# Editing a minibinder against a RES domain-containing protein

The target was a RES domain-containing protein from Cytophagales.

Target sequence: MLLYRIIFAKYAEAKFAPGESGRWNLDGERVLYTSTSPALAMSETMAHRLGQGFLSAGYSLITFEVSDKLPLEEIHRSQLPDDWRLYSSYTTSQPLGSDWFRRKETLLLRVPSAVVPGDYNVVVNATHPEYDQLREVGREAFPFDQRFIQADQELKESRSQGVKEVKWGSRKK

Starting binder: HFSEELVNAIADYLLQFGDETGDWEEALKLYFQFVMRVAEENDGDLSDETKQLFLDRLQEFMQKYKEQQAQQ

Structure prediction before any mutation:
Amino acid sequence: MLLYRIIFAKYAEAKFAPGESGRWNLDGERVLYTSTSPALAMSETMAHRLGQGFLSAGYSLITFEVSDKLPLEEIHRSQLPDDWRLYSSYTTSQPLGSDWFRRKETLLLRVPSAVVPGDYNVVVNATHPEYDQLREVGREAFPFDQRFIQADQELKESRSQGVKEVKWGSRKK
Amino acid sequence: HFSEELVNAIADYLLQFGDETGDWEEALKLYFQFVMRVAEENDGDLSDETKQLFLDRLQEFMQKYKEQQAQQ
């Protein structure tokens, strides 16, 4: 099974789990949040980072591999209130994740995504004896792409020169 | 000072890129880079409306990507 995580490109360590609280863990519970696809990992990062204002030189997509033979536990939508995707619903989701974390019966917890309905994340218990089974097998940097910088520049220049249209489809890249 | 016009123009361009090339993974990577660059340039000082617009347009890319994966 492949799992995906985005980190700041400047960091070498992809498995650092300091125990900061999240939707599925209490403060002090060391877990690693991963996604079941690169697309989901990007979506989760966008949703999480848009309000934080960190200056970054870029991001890396980390690919992990873990054996399909390892048991995982699942949290089902039926265990969650209808409004579970709201921030205020952490009081319902955190206890479910904490129970899994404290029992330490499985390395992996499969959870629904609050960001992309119908998709799943996998929470990994960083204190579980099998944590080393989560292996980094790939790392891809996301450098700045000049195409969107150029598009932003052209739109701003068009507006300052009184031109109201920008024909994006006519420009390569 | 960030505008809805810019978000929609970039999103429309990248959706057209995906439609023309069939490369929805690349389209999503480009959208991700754009969004994260804008957030960094504004120190995360974006209105709730702008953040929601980014996330709403994200769902369009995710839908296209997932449709492409399901056709395999």

Nothing was measured experimentally; all structures and outcomes came from a predictive model.

## 1. Tyr31Lys and Phe34Thr

Tyr31Lys with Phe34Thr was computed to be unfavorable against the starting binder, which remained the working design. These rings on the binder's second helix had rested on target Met46 and Phe148, respectively. Polar replacements probably suited those nonpolar partners poorly, though the variant could not be placed reliably.

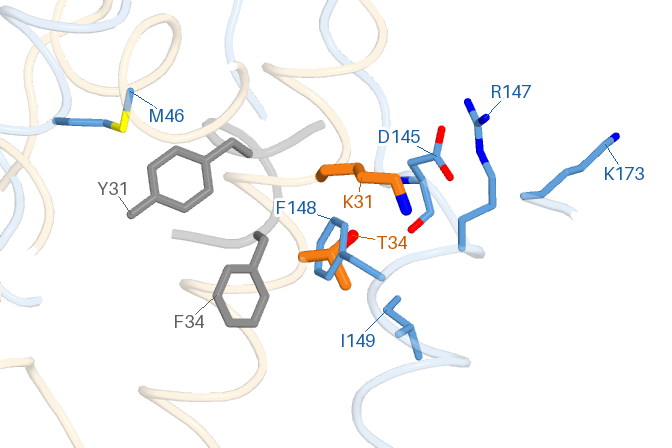
Tyr31Lys and Phe34Thr overlaid on the earlier pose near target Met46 and Phe148, with old side chains gray, new ones orange and target residues blue. The close-ups each come from a single predicted structure, whose polar contacts are dashed; only those that persist from model to model count as bonds in the text.

## 2. Phe34Glu and Arg37Gly

Combining Phe34Glu and Arg37Gly gave weaker predicted binding. The original side chains had met target Phe148 and Phe144, respectively. The new pose was uncertain, but glutamate is a poor substitute for aromatic packing, and glycine may have loosened the helix.

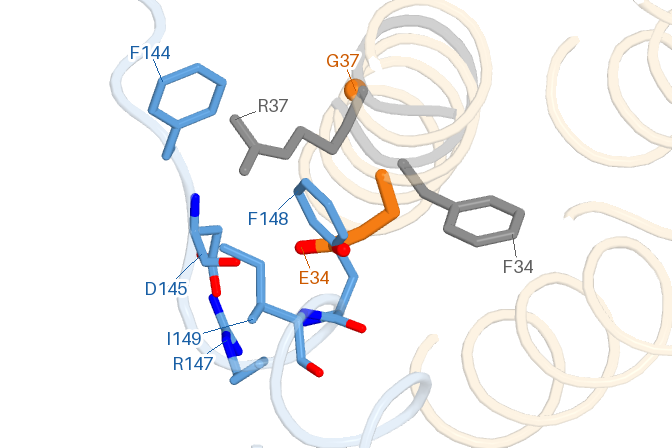
Phe34Glu and Arg37Gly overlaid on the earlier pose near target Phe144 and Phe148.

## 3. Phe17Ile and Gln33Asp

Phe17Ile with Gln33Asp was computed to be roughly neutral and was not kept. In the binder, first-helix Phe17 had only grazed target Arg147, while second-helix Gln33 lay against target Phe148. Without a dependable new pose, contacts could not explain the result.

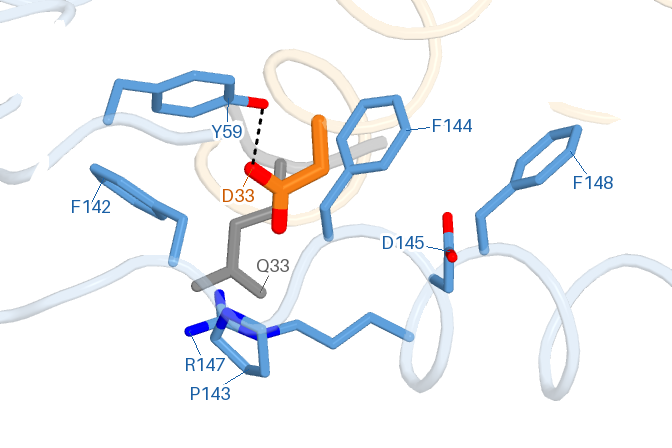
Gln33Asp near target Pro143, Asp145 and Phe148.

## 4. Leu6Glu, Phe17Lys and Gln33Ser

The variant carrying Leu6Glu, Phe17Lys and Gln33Ser was predicted to bind far more tightly and became the working design. Binder Lys17 formed a salt bridge with target Glu154, which also gained a hydrogen bond from binder Tyr13. Binder position 6 moved from target Leu155 to Val166, and the new serine still touched target Phe148.

A close approach of like charges, binder Glu26 and target Asp145, also disappeared. Better charge matching plausibly helped, but no single edit could be credited.

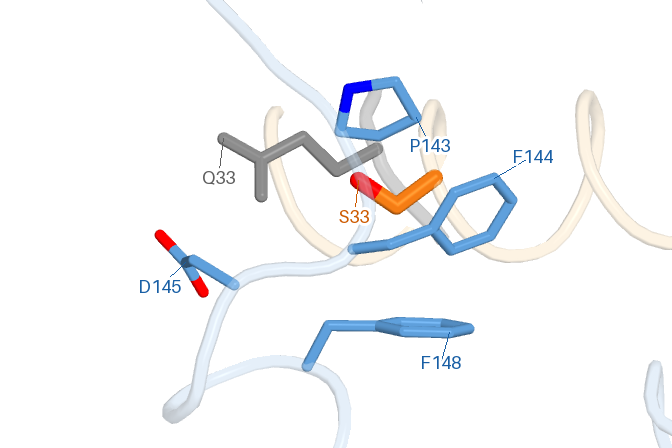
Gln33Ser beside target Pro143, Phe144, Asp145 and Phe148.

## 5. Phe2His, Arg37Ser and Leu55Phe

Phe2His, Arg37Ser and Leu55Phe made binding less likely, by the model. Serine kept the arginine's contact with target Phe144 but lost Phe148 and a salt bridge to Asp152. On the binder's third helix, Phe55 retained target Ala47 but lost Met46 and Leu50. Either loss could have mattered; binder position 2 had no lasting contact before or after.

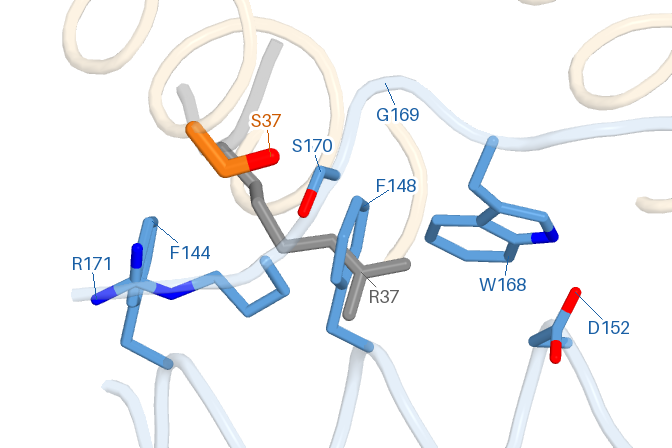
Arg37Ser near target Phe144, Phe148 and Asp152.

## 6. Val35Ile and Glu40Lys

Predicted binding weakened with Val35Ile and Glu40Lys, both on the second helix. Isoleucine met target Met46 and Leu50 as valine had, and lysine replaced glancing contacts with packing against target Phe54. The cost may have arisen elsewhere, since binder Lys29 lost its salt bridge to target Glu140.

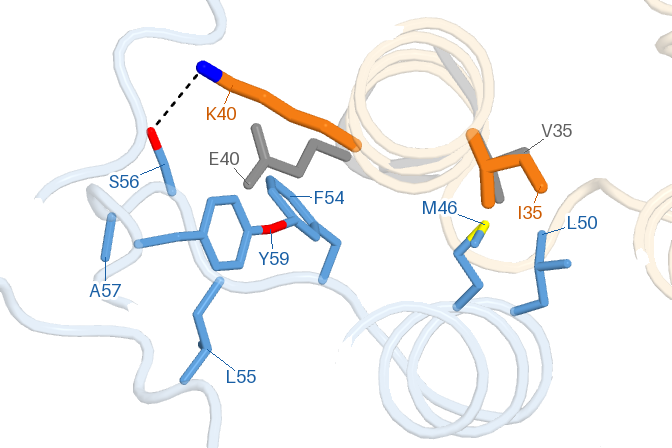
Val35Ile and Glu40Lys with target Met46, Leu50 and Phe54.

## 7. Leu30Phe and Phe32Met

Together, Leu30Phe and Phe32Met were computed to be strongly unfavorable. Binder Phe32 had nestled among target Ile6, Met42, Thr45, Met46 and Phe142, and binder Leu30 against target Phe148 and Ala151. No trustworthy pose emerged. Flexible methionine may have filled the ring's site poorly, or the larger residue at 30 may have crowded its neighbors.

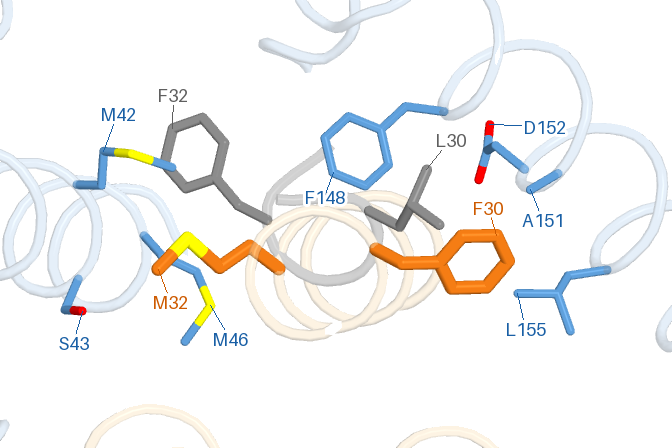
Leu30Phe and Phe32Met with target Met42, Met46, Phe148 and Ala151.

## 8. Glu25Leu and Asp43Glu

With Glu25Leu and Asp43Glu, the binder was predicted to bind more tightly, and both edits were carried forward. Binder Glu25 had lacked a stable partner, whereas leucine reached target Pro38 and Ala39. The loop edit merely gave up faint contact with target Gly53 and Phe54, so added nonpolar packing seemed the likelier cause.

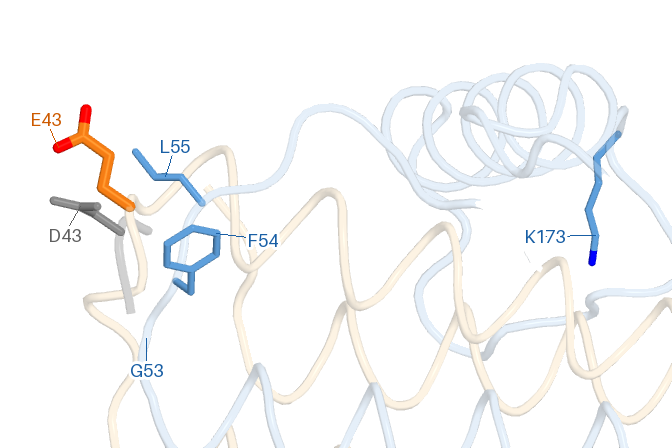
Asp43Glu near target Gly53 and Phe54.

## 9. Ile10Thr and Leu28Gln

Ile10Thr plus Leu28Gln was computed to be favorable, and the pair joined the working design. Glutamine preserved leucine's packing against target Ala39 and Met42 while adding a hydrogen bond to that alanine's backbone. Binder Lys29 and Leu30 also gained target Pro143. These gains may have outweighed the losses, including the old isoleucine's contact with target Leu155.

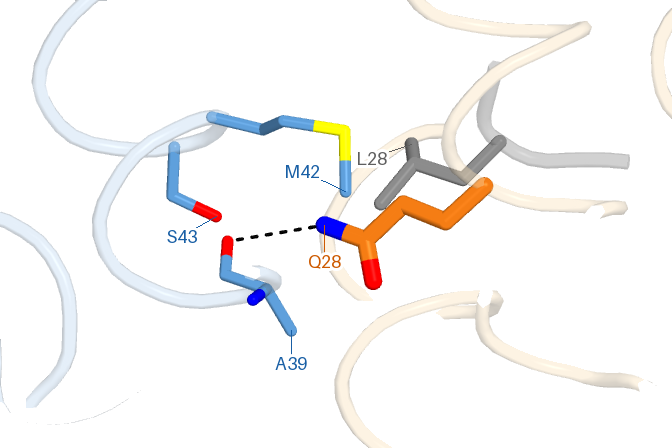
Leu28Gln beside target Ala39, Met42 and Ser43.

## 10. Met62Ile and Tyr65Ile

The third-helix edits Met62Ile and Tyr65Ile left the variant less likely to bind, by the model. Methionine had spanned target Ala39, Leu40 and Val116; its replacement reached only the alanine. Binder Ile65 just brushed that alanine, where tyrosine had packed. The branched replacements apparently lacked reach.

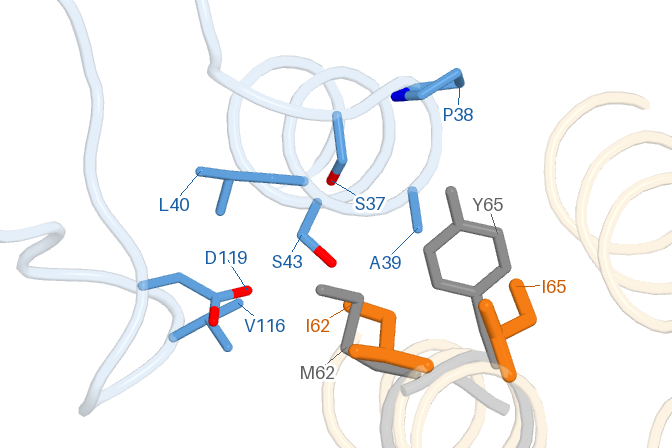
Met62Ile and Tyr65Ile with target Ala39, Leu40 and Val116.

## 11. Tyr13Phe and Lys66Tyr

Tyr13Phe and Lys66Tyr left predicted binding about the same, so the working design stood. The binder's ring at 13 shifted from target Trp168 to Ala151. Binder Tyr66 replaced a salt bridge to target Asp119 with hydrogen bonds to Asp119 and Ser37, perhaps an even trade.

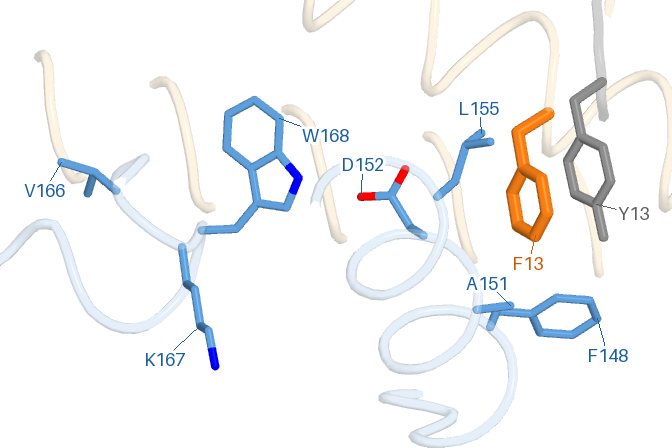
Tyr13Phe near target Ala151 and Trp168.

## 12. Ala39Leu and Lys51Ile

Much weaker binding was predicted for the binder edits Ala39Leu and Lys51Ile. The alanine had skimmed target Leu50 and Gly51, and the lysine had leaned on that leucine. Neither replacement held a contact, and the binder shifted, suggesting that this edge accommodated the new shapes poorly.

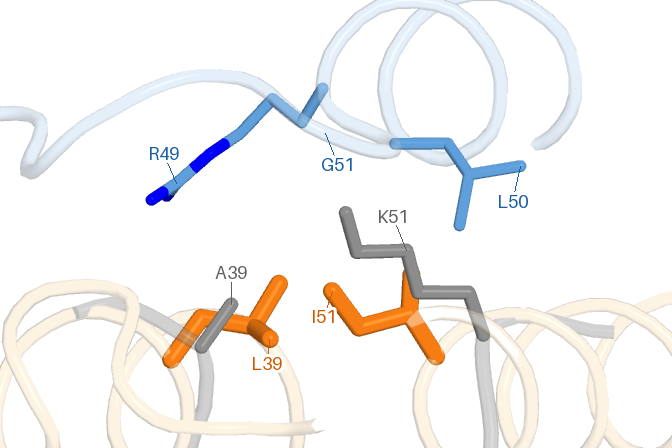
Ala39Leu and Lys51Ile near target Arg49, Leu50 and Gly51.

## 13. Glu41Met and Leu58Ala

Glu41Met with Leu58Ala was computed to be unfavorable. Binder position 41 had no regular partner in either form. At binder position 58, alanine retained target Met46 but lost Ser43, so reduced packing was a plausible cause, despite some contacts gained elsewhere.

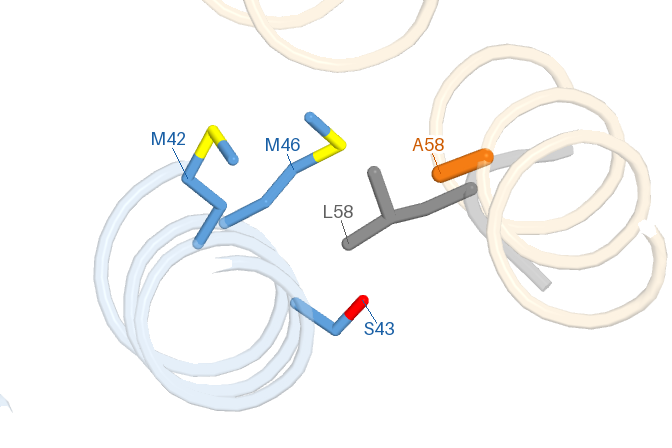
Leu58Ala beside target Met42, Ser43 and Met46.

## 14. Tyr13Ala, Glu26Ala and Lys29Ser

By the model, Tyr13Ala, Glu26Ala and Lys29Ser made binding far less likely. The tyrosine's contact with target Trp168 vanished, as did the lysine's salt bridge to target Glu140, and the pose moved. Binder position 26 stayed marginal. Serine kept the lysine's packing partners, hinting that the missing charge or ring mattered more.

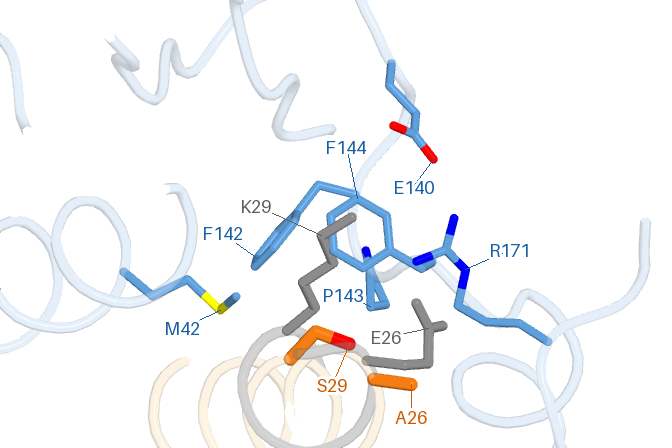
Lys29Ser and Glu26Ala with target Glu140, Phe142 and Pro143.

## 15. Leu25Phe, Arg37Gln and Leu58Glu

The combination of Leu25Phe, Arg37Gln and Leu58Glu was computed to be highly unfavorable. Binder Arg37 no longer had a lasting contact, but binder Leu25 had covered target Pro38, and binder Leu58 target Ser43 and Met46. Burying a charge at 58 or enlarging 25 could have hurt, though the variant's placement was unresolved.

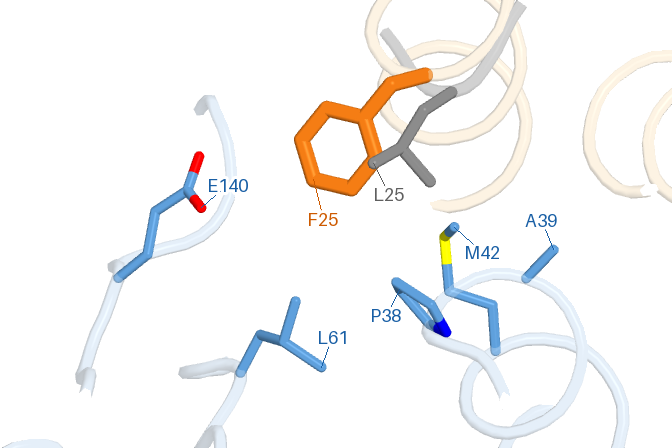
Leu25Phe overlaid on the earlier pose near target Pro38, Ala39 and Met42.

## 16. Lys17Ala and Leu25Val

Lys17Ala and Leu25Val produced a variant predicted to bind much more weakly. The lysine had already lost its steady contact in the working design, while valine only grazed target Pro38, which leucine had covered. Lost reach at binder position 25 was a reasonable inference, although that edit was not isolated.

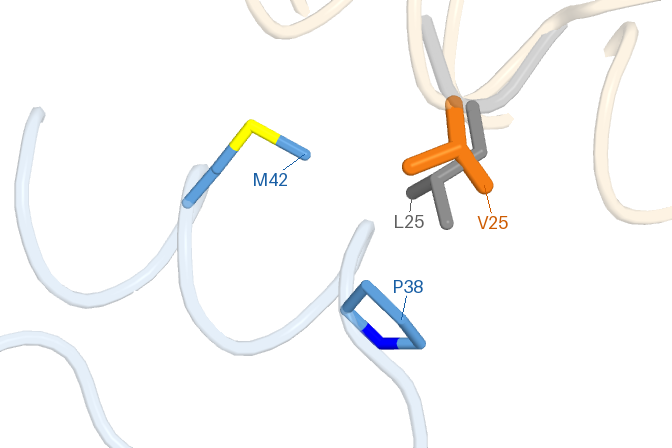
Leu25Val near target Pro38 and Met42, with the old binder overlaid on the new pose.

## 17. Tyr13Ala, Gln16Lys and Ala39Leu

With Tyr13Ala, Gln16Lys and Ala39Leu, modelled binding became much less likely. Binder Leu39 reached target Leu50 this time, but binder position 13 lost target Trp168, and 16 remained unengaged. The pose shifted, as it had in the earlier variants containing Tyr13Ala or Ala39Leu, making both edits suspect.

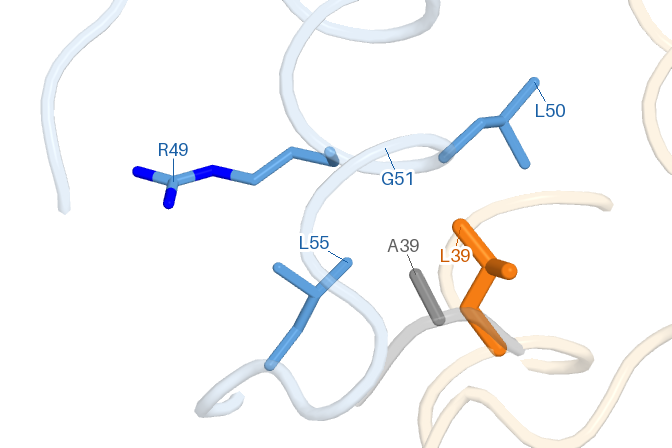
Ala39Leu near target Arg49, Leu50 and Gly51.

## 18. Gln28Ser and Phe32Tyr

Gln28Ser with Phe32Tyr sharply weakened predicted binding. No reliable pose was found. Serine may have been too short for glutamine's hydrogen bond to the target Ala39 backbone, and tyrosine's hydroxyl may have been unwelcome among target Met42, Met46 and Phe142.

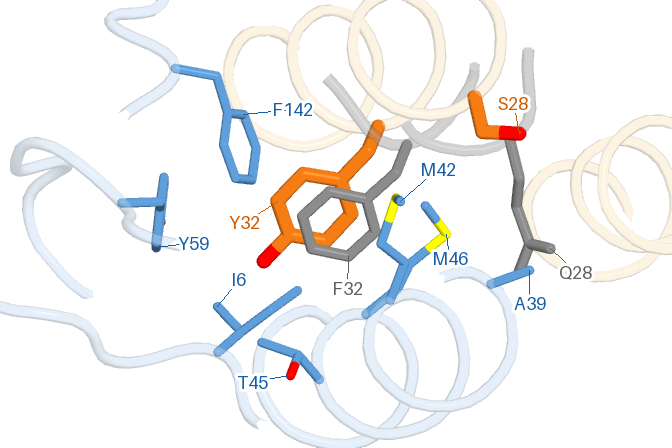
Gln28Ser and Phe32Tyr with target Ala39, Met42, Met46 and Phe142.

## The final design and the target's preferences

Variant 9 was the best overall, with a confidently modelled interface and far tighter predicted binding than the start. It carried Leu6Glu, Ile10Thr, Phe17Lys, Glu25Leu, Leu28Gln, Gln33Ser and Asp43Glu.

Final binder: HFSEEEVNATADYLLQKGDETGDWLEAQKLYFSFVMRVAEENEGDLSDETKQLFLDRLQEFMQKYKEQQAQQ

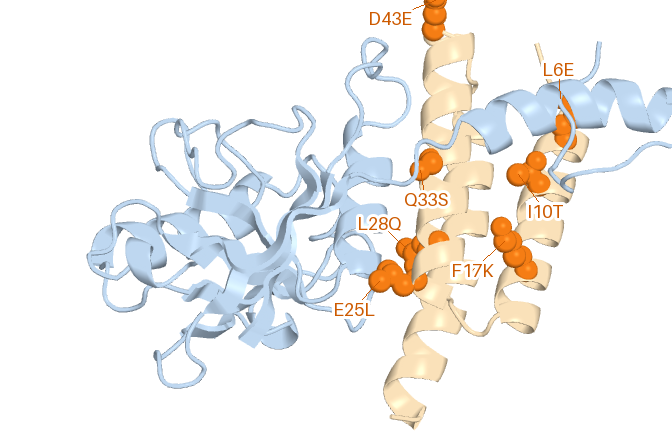
The final complex, with the target pale blue, the binder pale orange and side chains that differ from the start as orange spheres.

Because edits came in groups, individual preferences remained inferences. The predictions favored a nonpolar core, with binder Phe32, Met36, Leu55 and Leu58 around target Met46, flanked by binder Leu25 on target Pro38 and the long binder Met62 reaching target Val116.

Around this core, they favored well-placed polar groups: binder Gln28 and Ser33 bonded to the backbone of target Ala39 and Pro143, and binder Lys29 paired with target Glu140. They also favored an aromatic ring at binder position 13, and accepted lysine or tyrosine at 66 opposite target Asp119.

The predictions disfavored binder variants that replaced Phe32 or Leu25, shortened Gln28 or Lys29, shrank or charged Leu58, removed the ring at 13, or enlarged Ala39.